# A nanobody against the strand edge of TusA

The nanobody covers a patch of the sulfurtransferase TusA, from Alphaproteobacteria, made up of a β-strand near the N-terminus, the acidic loop that follows it and the adjoining face of the sheet. Exposed backbone, hydrophobic side chains and charges lie close together here.

Target sequence: MDEEVTILDATDLRCPLPVLRARKTLKDLPSGKFLDVFATDEAAPADFAAFCEETGHRLVKIAQNGKIYTIRLRRK

Starting nanobody (VHH): QLQLVESGGGLVQAGGSLRLSCTASGSFYNAGWFRQGPGKEREFVAYIRYSSGSIYYADSVKGRFTISRDNAKNTLYLQMNSLKSEDTAVYYCAAVPVDSPHILVWGKGTRVTVSS

A model of the two together, with the target as the first chain:
């Protein structure tokens, strides 16, 4: 069961809001836990790559299906 | 807090139809369906936004699946038509509670098996 994977709904948000919301959410997660960000902004993949480089959180994967990006991060 | 209970899963032949329901213990905003097939990662299937009513589908189900909601009953639906064997999965409901800062909560899942 996937109850331990947190999903942040950042659909229809534009830069910088998806990253700002993810930063806040990650503060509430224990180290090593995953956060999936559900986004529609085409800038989100690049923004999250830069965010992970800046903060040390890990960018695990980026998937796209239709207009939805699912960006998986792991709390440092 | 918000609890989601899926129902309507089962065994169905390829080409058939099935309707999933997700009943919530309270009001919710954005919501959708995800699925996890055997040996696969969980994947997005369909999502509906509360305010705008915008609907998103995974490419693999577009034209075959229809998401809808009944706010008076706090219920989300997935109508699945023209089912294929690759649709075999546990289907999960997920929703943003009205009192949550944009975090989805999950149901327990309902199993759908599509036989040839």
């Amino acid at each position: 069961m996937d109850e331990e994977v947190t999903i942040l709904d950042a659909t229809d948000l534009r830069c910088p809001l998806p990253v700002l919301r993810a930063r806040k959410t990650l503060k509430d997660l224990p180290s090593g836990k995953f956060l999936d960000v559900f986004a529609t902004d085409e800038a989100a993949p690049a923004d999250f790559a830069a965010f992970c480089e800046e903060t040390g959180h890990r960018l695990v994967k980026i998937a796209q299906n239709g207009k939805i990006y699912t960006i998986r991060l792991r709390r440092k | 807090q918000l609890q989601l209970v899926e129902s309507g899963g089962g065994l169905v032949q390829a080409g058939g139809s099935l309707r999933l329901s997700c009943t919530a213990s309270g009001s919710f905003y954005n919501a959708g369906w995800f699925r996890q097939g055997p040996g696969k990662e969980r994947e997005f299937v369909a999502y509906i936004r509360y305010s705008s009513g915008s609907i998103y589908y995974a490419d693999s189900v577009k034209g075959r699946f229809t998401i809808s909601r009944d706010n008076a009953k706090n219920t989300l639906y997935l109508q699945m038509n023209s089912l294929k064997s690759e649709d075999t999965a546990v289907y999960y409901c997920a929703a943003v509670p009205v009192d949550s800062p944009h975090i989805l909560v999950w149901g327990k899942g309902t199993r759908v098996t599509v036989s040839s």

Numbering runs sequentially along each chain, not by an antibody scheme. Binder H102 and L104 pair through their backbones with target D9 and I7. Binder F34, F44 and Y47 gather around target F38, while binder R49 and Y56 reach toward target D12 in the loop.

All structures and all shifts in binding described here come from computation, not experiment. Each round applies one or more swaps to the reference, the best design up to that point.

## 1. Position 104

L104→T scores far below the starting design. The leucine lies against target I7 while its backbone hydrogen-bonds to the same residue. Threonine is shorter, more polar and branched near the backbone, so it may shield that pairing poorly. The variant cannot be placed reliably on the target, and the explanation remains an inference.

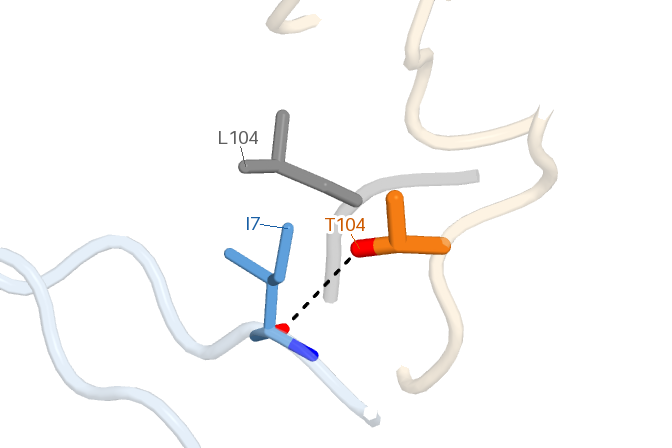
L104→T beside target I7, with the old side chain in gray, the new one in orange and the target in blue. Each close-up shows one of several predicted models, with close polar atoms joined by dashes; the text goes by what most predictions agree on, which may be fewer bonds.

## 2. Positions 96, 102 and 103

Together, V96→T, H102→L and I103→L underperform in silico. Threonine only grazes target D9, which valine rests against. Leucine 102 keeps the backbone pairing but cannot reproduce histidine's hydrogen bond to target R21. Position 103 still meets target T6 and L8, so the other two swaps are the likelier causes.

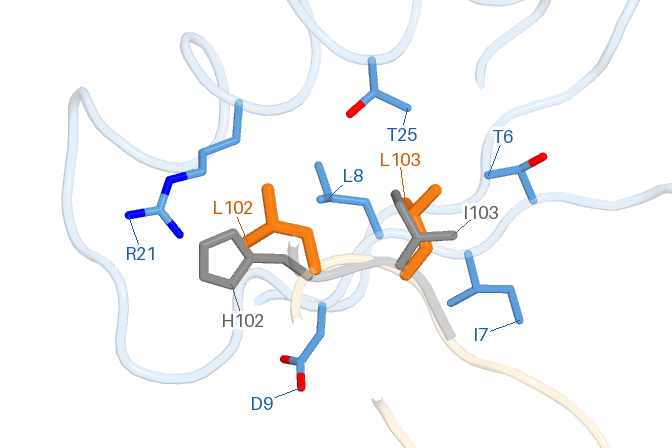
H102→L and I103→L with target T6 through D9, R21 and T25.

## 3. Positions 55 and 102

With I55→L and H102→P, computed binding is essentially unchanged, and the starting design remains the reference. Neither residue at 55 engages the target consistently. Proline gives up the contact with target R21 but meets L8 and still bonds through its backbone to D9. Since proline has no amide hydrogen, its carbonyl presumably makes that bond.

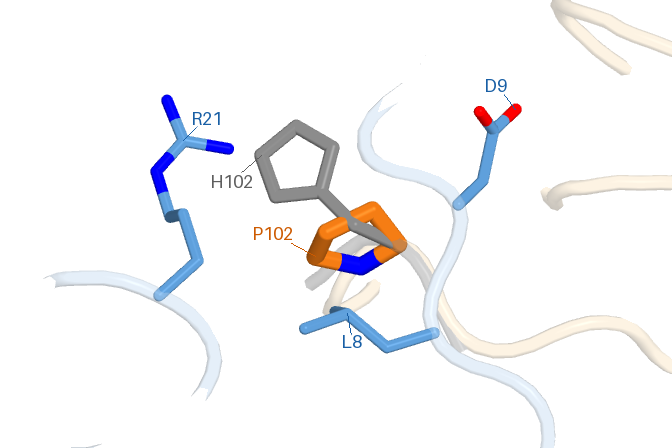
H102→P with target L8, D9 and R21.

## 4. Positions 52, 56 and 104

The combination S52→R, Y56→F and L104→H ranks far worse and yields no trustworthy model of the complex. In the reference, binder S52 skims target D12, Y56 hydrogen-bonds to it, and L104 covers target I7. Phenylalanine lacks tyrosine's hydroxyl, and histidine brings polarity to a hydrophobic contact. The latter recalls round 1, although no single swap can be blamed.

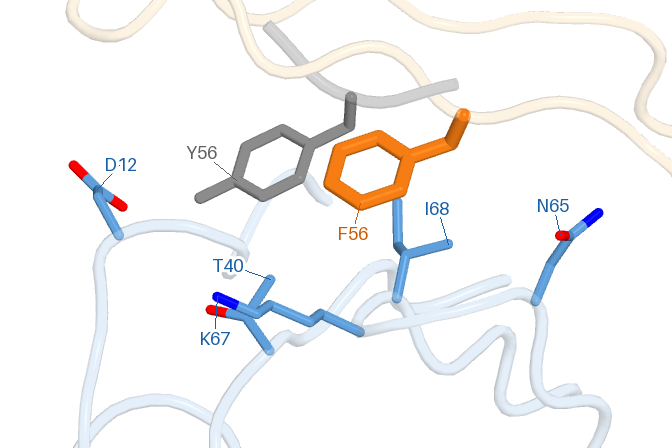
Y56→F among target D12, T40, N65, K67 and I68.

## 5. Positions 52 and 104

After S52→F and L104→F, computed binding goes down. Phenylalanine 104 preserves the pairing with target I7 and extends to D9 and F38, while phenylalanine 52 loses serine's faint contact with target D12. Touching more of the target is therefore not enough: the ring at 104 may fit awkwardly, or the cost may lie at 52.

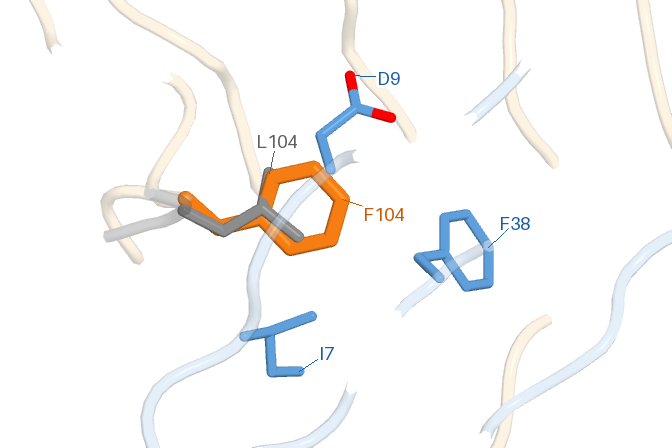
L104→F with target I7, D9 and F38.

## 6. Positions 49, 56 and 103

The variant carrying R49→H, Y56→N and I103→F scores below the reference. Histidine still hydrogen-bonds to target T11 but lacks arginine's salt bridges to D9 and D12. Asparagine reaches only target I68, giving up D12, T40 and K67. Phenylalanine adds target T25, and nearby packing shifts, apparently without offsetting those losses.

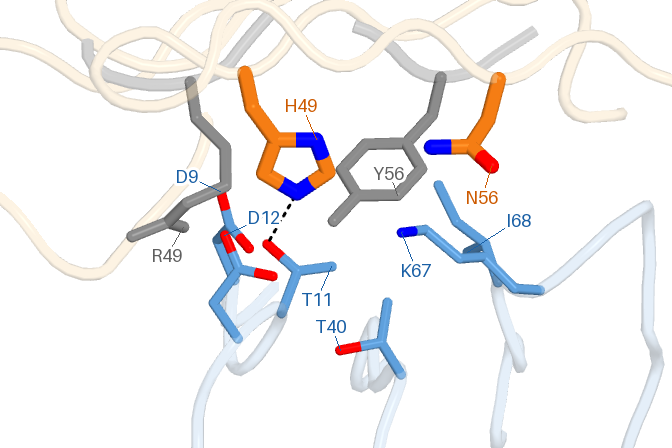
R49→H and Y56→N with target D9, T11, D12, T40, K67 and I68.

## 7. Positions 30 and 49

N30→R with R49→Y underperforms by a wide margin in silico. Both original side chains engage target D9, asparagine by a hydrogen bond and arginine by a salt bridge. Two bulky replacements might crowd this spot, but the variant's placement is too uncertain to show new contacts.

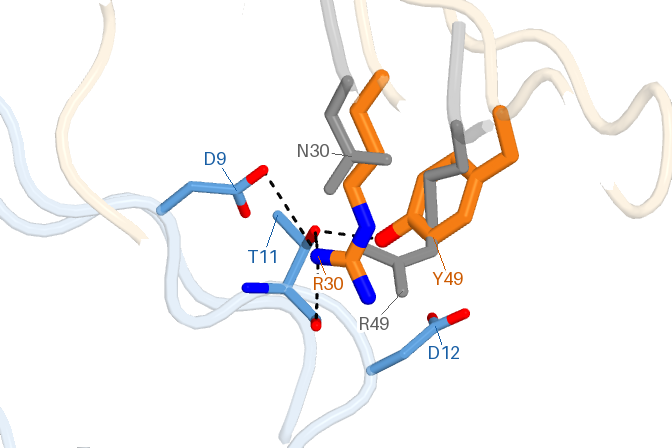
R49→Y and N30→R with target D9, T11 and D12.

## 8. Positions 102 and 104

H102→K and L104→M together rank worse. The backbone pairing survives at both positions, and methionine lies along target I7 and D9. Lysine, however, loses histidine's contact with target R21 and gains no salt bridge to D9. An unpaired charge near an arginine, or the flexibility of both new side chains, could account for the decline.

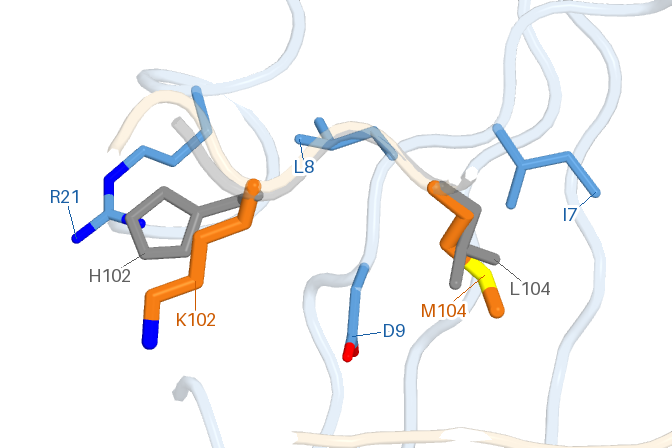
H102→K and L104→M with target I7, L8, D9 and R21.

## 9. Position 49

On its own, R49→L outperforms the starting design in silico and becomes the reference. Leucine forfeits the salt bridges to target D9 and D12 and the hydrogen bonds to T11, yet still nestles against T11 and D12. Binder N30 picks up a hydrogen bond to target T11.

An acidic patch thus need not favor a basic partner. Arginine's salt bridges may not repay the cost of stripping away water and immobilizing a long side chain, whereas leucine covers the loop more cheaply.

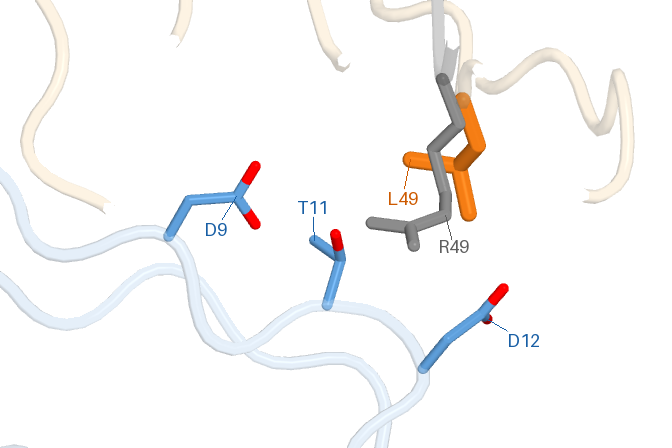
R49→L with target D9, T11 and D12.

## 10. Positions 100 and 102

With S100→G and H102→P, computed binding goes up, and both swaps are carried forward. Proline trades the hydrogen bond to target R21 for packing against L8 as well as R21, and stays paired with D9. Elsewhere, binder Y56 loses its hydrogen bond to target D12.

Position 100 has no persistent target contact before or after. Because the proline variant in round 3 only ties, glycine may be helping the loop accommodate the ring, though the two designs also differ at 49 and 55.

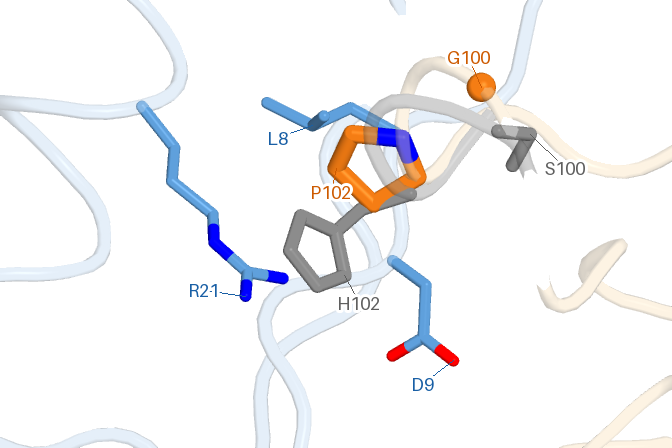
H102→P and S100→G with target L8, D9 and R21.

## 11. Positions 54 and 103

S54→T plus I103→L ranks about level with the reference and is not kept. Position 54 stays clear of the target, and leucine 103 meets target T6 and L8 just as isoleucine does. Binder L49 slips off target T11, and binder S52 loses the hydrogen bond it makes to target D12 in this reference, at no evident net cost.

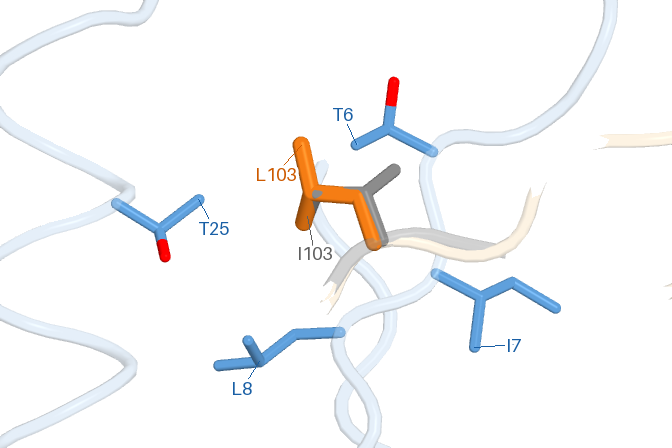
I103→L with target T6, I7, L8 and T25.

## 12. Positions 47, 52 and 102

Y47→F, S52→R and P102→N send computed binding sharply down. Phenylalanine keeps the ring contacts with target D9, T11 and F38 but loses the hydrogen bond to D9. Arginine 52 fails to engage target D12, which serine hydrogen-bonds. Asparagine 102 adds a bond to the backbone of target D9 while abandoning L8 and R21. Depriving the aspartates of hydroxyl partners is a plausible cause, inseparable here from the lost proline packing.

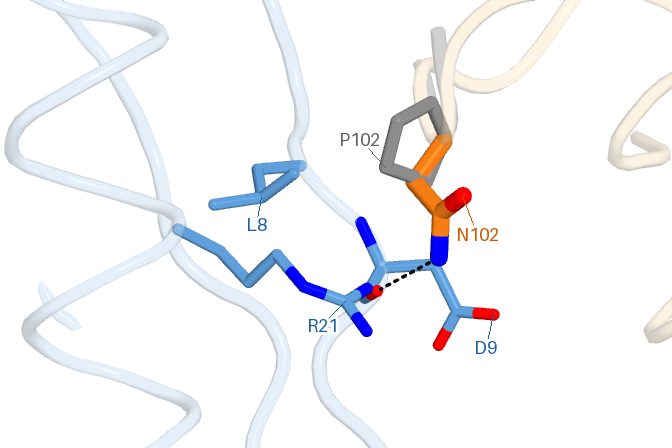
P102→N with target L8, D9 and R21.

## 13. Positions 49 and 52

The pair L49→I and S52→M scores below the reference. Isoleucine touches target T11 and D12 as leucine does, but the hydrogen bond from binder N30 to T11 disappears. Methionine replaces serine's bond to target D12 with a glancing contact. Binder S54 and Y56 now bond to that aspartate instead, which suggests that such partners are not freely interchangeable.

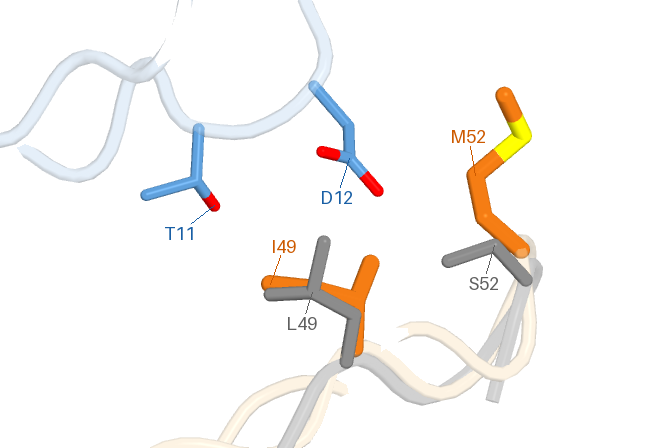
L49→I and S52→M with target T11 and D12.

## 14. Positions 29, 55 and 103

Combining Y29→D, I55→T and I103→L gives a design that ranks better and takes over as the reference. Positions 29 and 55 have no lasting target contacts, and leucine 103 keeps target T6 and L8. Binder D59 gains a hydrogen bond to the backbone of target G66, while the contacts lost in round 11 are lost again. These shifts do not clearly explain the gain; greater polarity outside the interface may contribute.

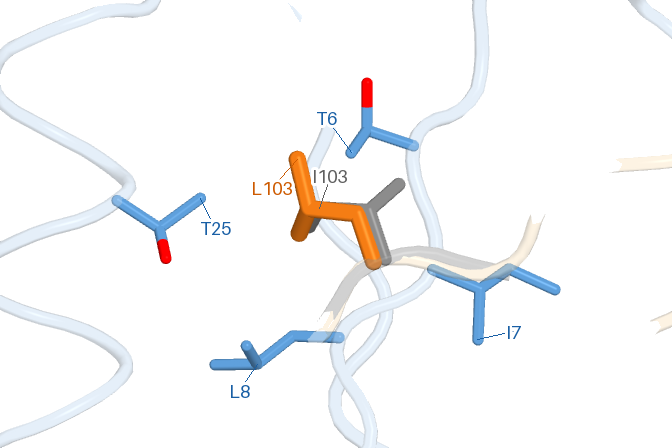
I103→L shown alongside target T6, I7, L8 and T25.

## 15. Positions 56 and 102

Y56→V with P102→R scores above the reference, and both swaps are retained. Valine leaves target T40 and K67 and sits against N65 and I68. Arginine keeps the backbone pairing with target D9 and adds a salt bridge and a further bond to its backbone, although it approaches the like-charged target R21.

Neighboring contacts rearrange too: binder Y47 shifts from target T11 to I68, and binder L49 from target D12 to T11. The fuller engagement of D9, which lysine does not achieve in round 8, may outweigh the repulsion, but valine could share the credit.

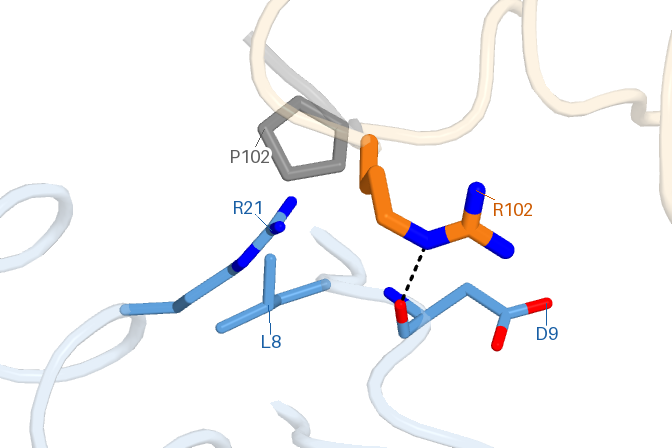
P102→R with target L8, D9 and R21.

## 16. Positions 51, 101 and 103

S51→Y, P101→Y and L103→I leave computed binding about where it is, so the reference stands. Tyrosine 51 loses a marginal contact with target D12, and tyrosine 101 merely brushes target L8 and R21. Isoleucine reaches target T6 as well as L8, now leucine's only partner. Target R21 gains a bond to the backbone of binder G100 and no longer crowds binder R102. The contacts do not reveal why these apparent gains bring no advantage.

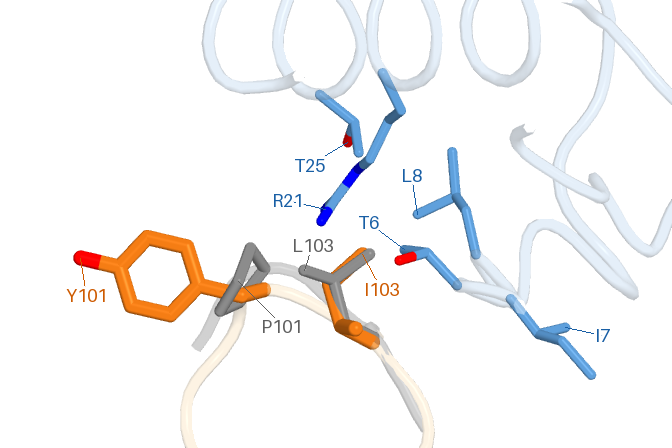
L103→I and P101→Y with target T6, I7, L8, R21 and T25.

## 17. Positions 29, 49 and 102

The set D29→N, L49→K and R102→P underperforms in silico and is dropped. Position 29 remains away from the target. Lysine hydrogen-bonds to target T11 and forms a salt bridge with D12, while proline regains target L8 but surrenders arginine's side-chain bonds to D9. The result fits the idea that positive charge serves better at 102 than at 49, without isolating either swap.

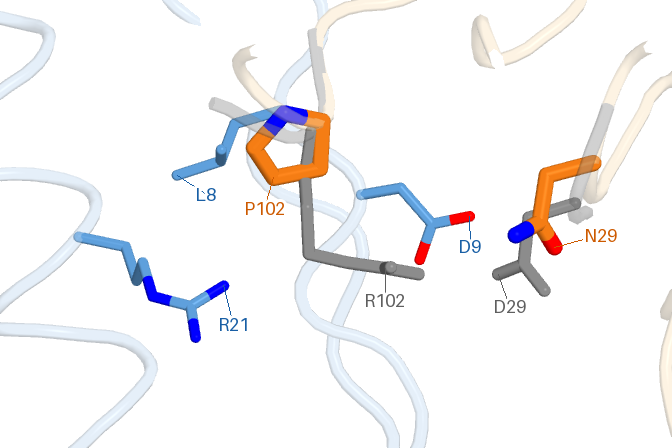
R102→P and D29→N with target L8, D9 and R21.

## The resulting design

The best design is the reference from round 15, carrying Y29→D, R49→L, I55→T, Y56→V, S100→G, H102→R and I103→L. It ranks far better than the starting nanobody, and its interface is predicted with confidence.

Final sequence: QLQLVESGGGLVQAGGSLRLSCTASGSFDNAGWFRQGPGKEREFVAYILYSSGSTVYADSVKGRFTISRDNAKNTLYLQMNSLKSEDTAVYYCAAVPVDGPRLLVWGKGTRVTVSS

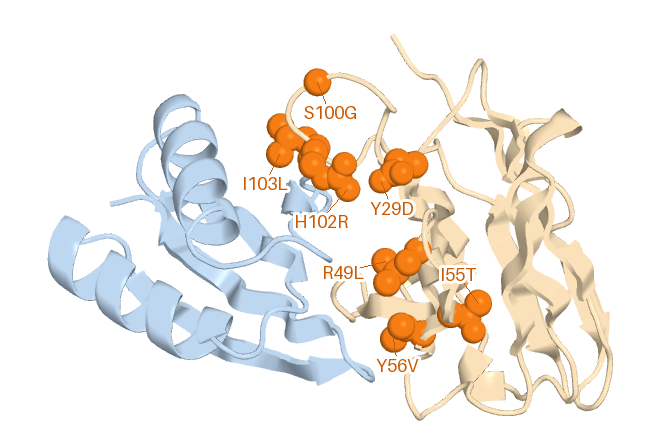
The whole final complex, with the target in pale blue, the binder in pale orange and side chains that differ from the start as orange spheres.

## What TusA asks of a binder

The predictions favor backbone pairing from binder positions 102 and 104 to target D9 and I7, with hydrophobic cover around it. Binder F34, L104 and W106 enclose target I7, binder F34, F44 and Y47 meet target F38, and either leucine or isoleucine at 103 suits target L8. Leucine is preferred at 104: every variant replacing it ranks worse, and those with polar replacements far worse.

Target D9 is the polar focus, held in the model by binder N30, Y47 and R102, while binder E41 forms salt bridges with target K61 and R72. Arginine at 102 is favored in company with a compact valine at 56. At 49, leucine beside target T11 is preferred to arginine, the only gain traced to a single swap.

The predictions argue against a polar residue at 104 and against placing positive charge at 49 simply because aspartates are near. More tentatively, since these swaps occur only in combinations, they discourage bulky side chains at 52 and removing the hydroxyl of binder Y47.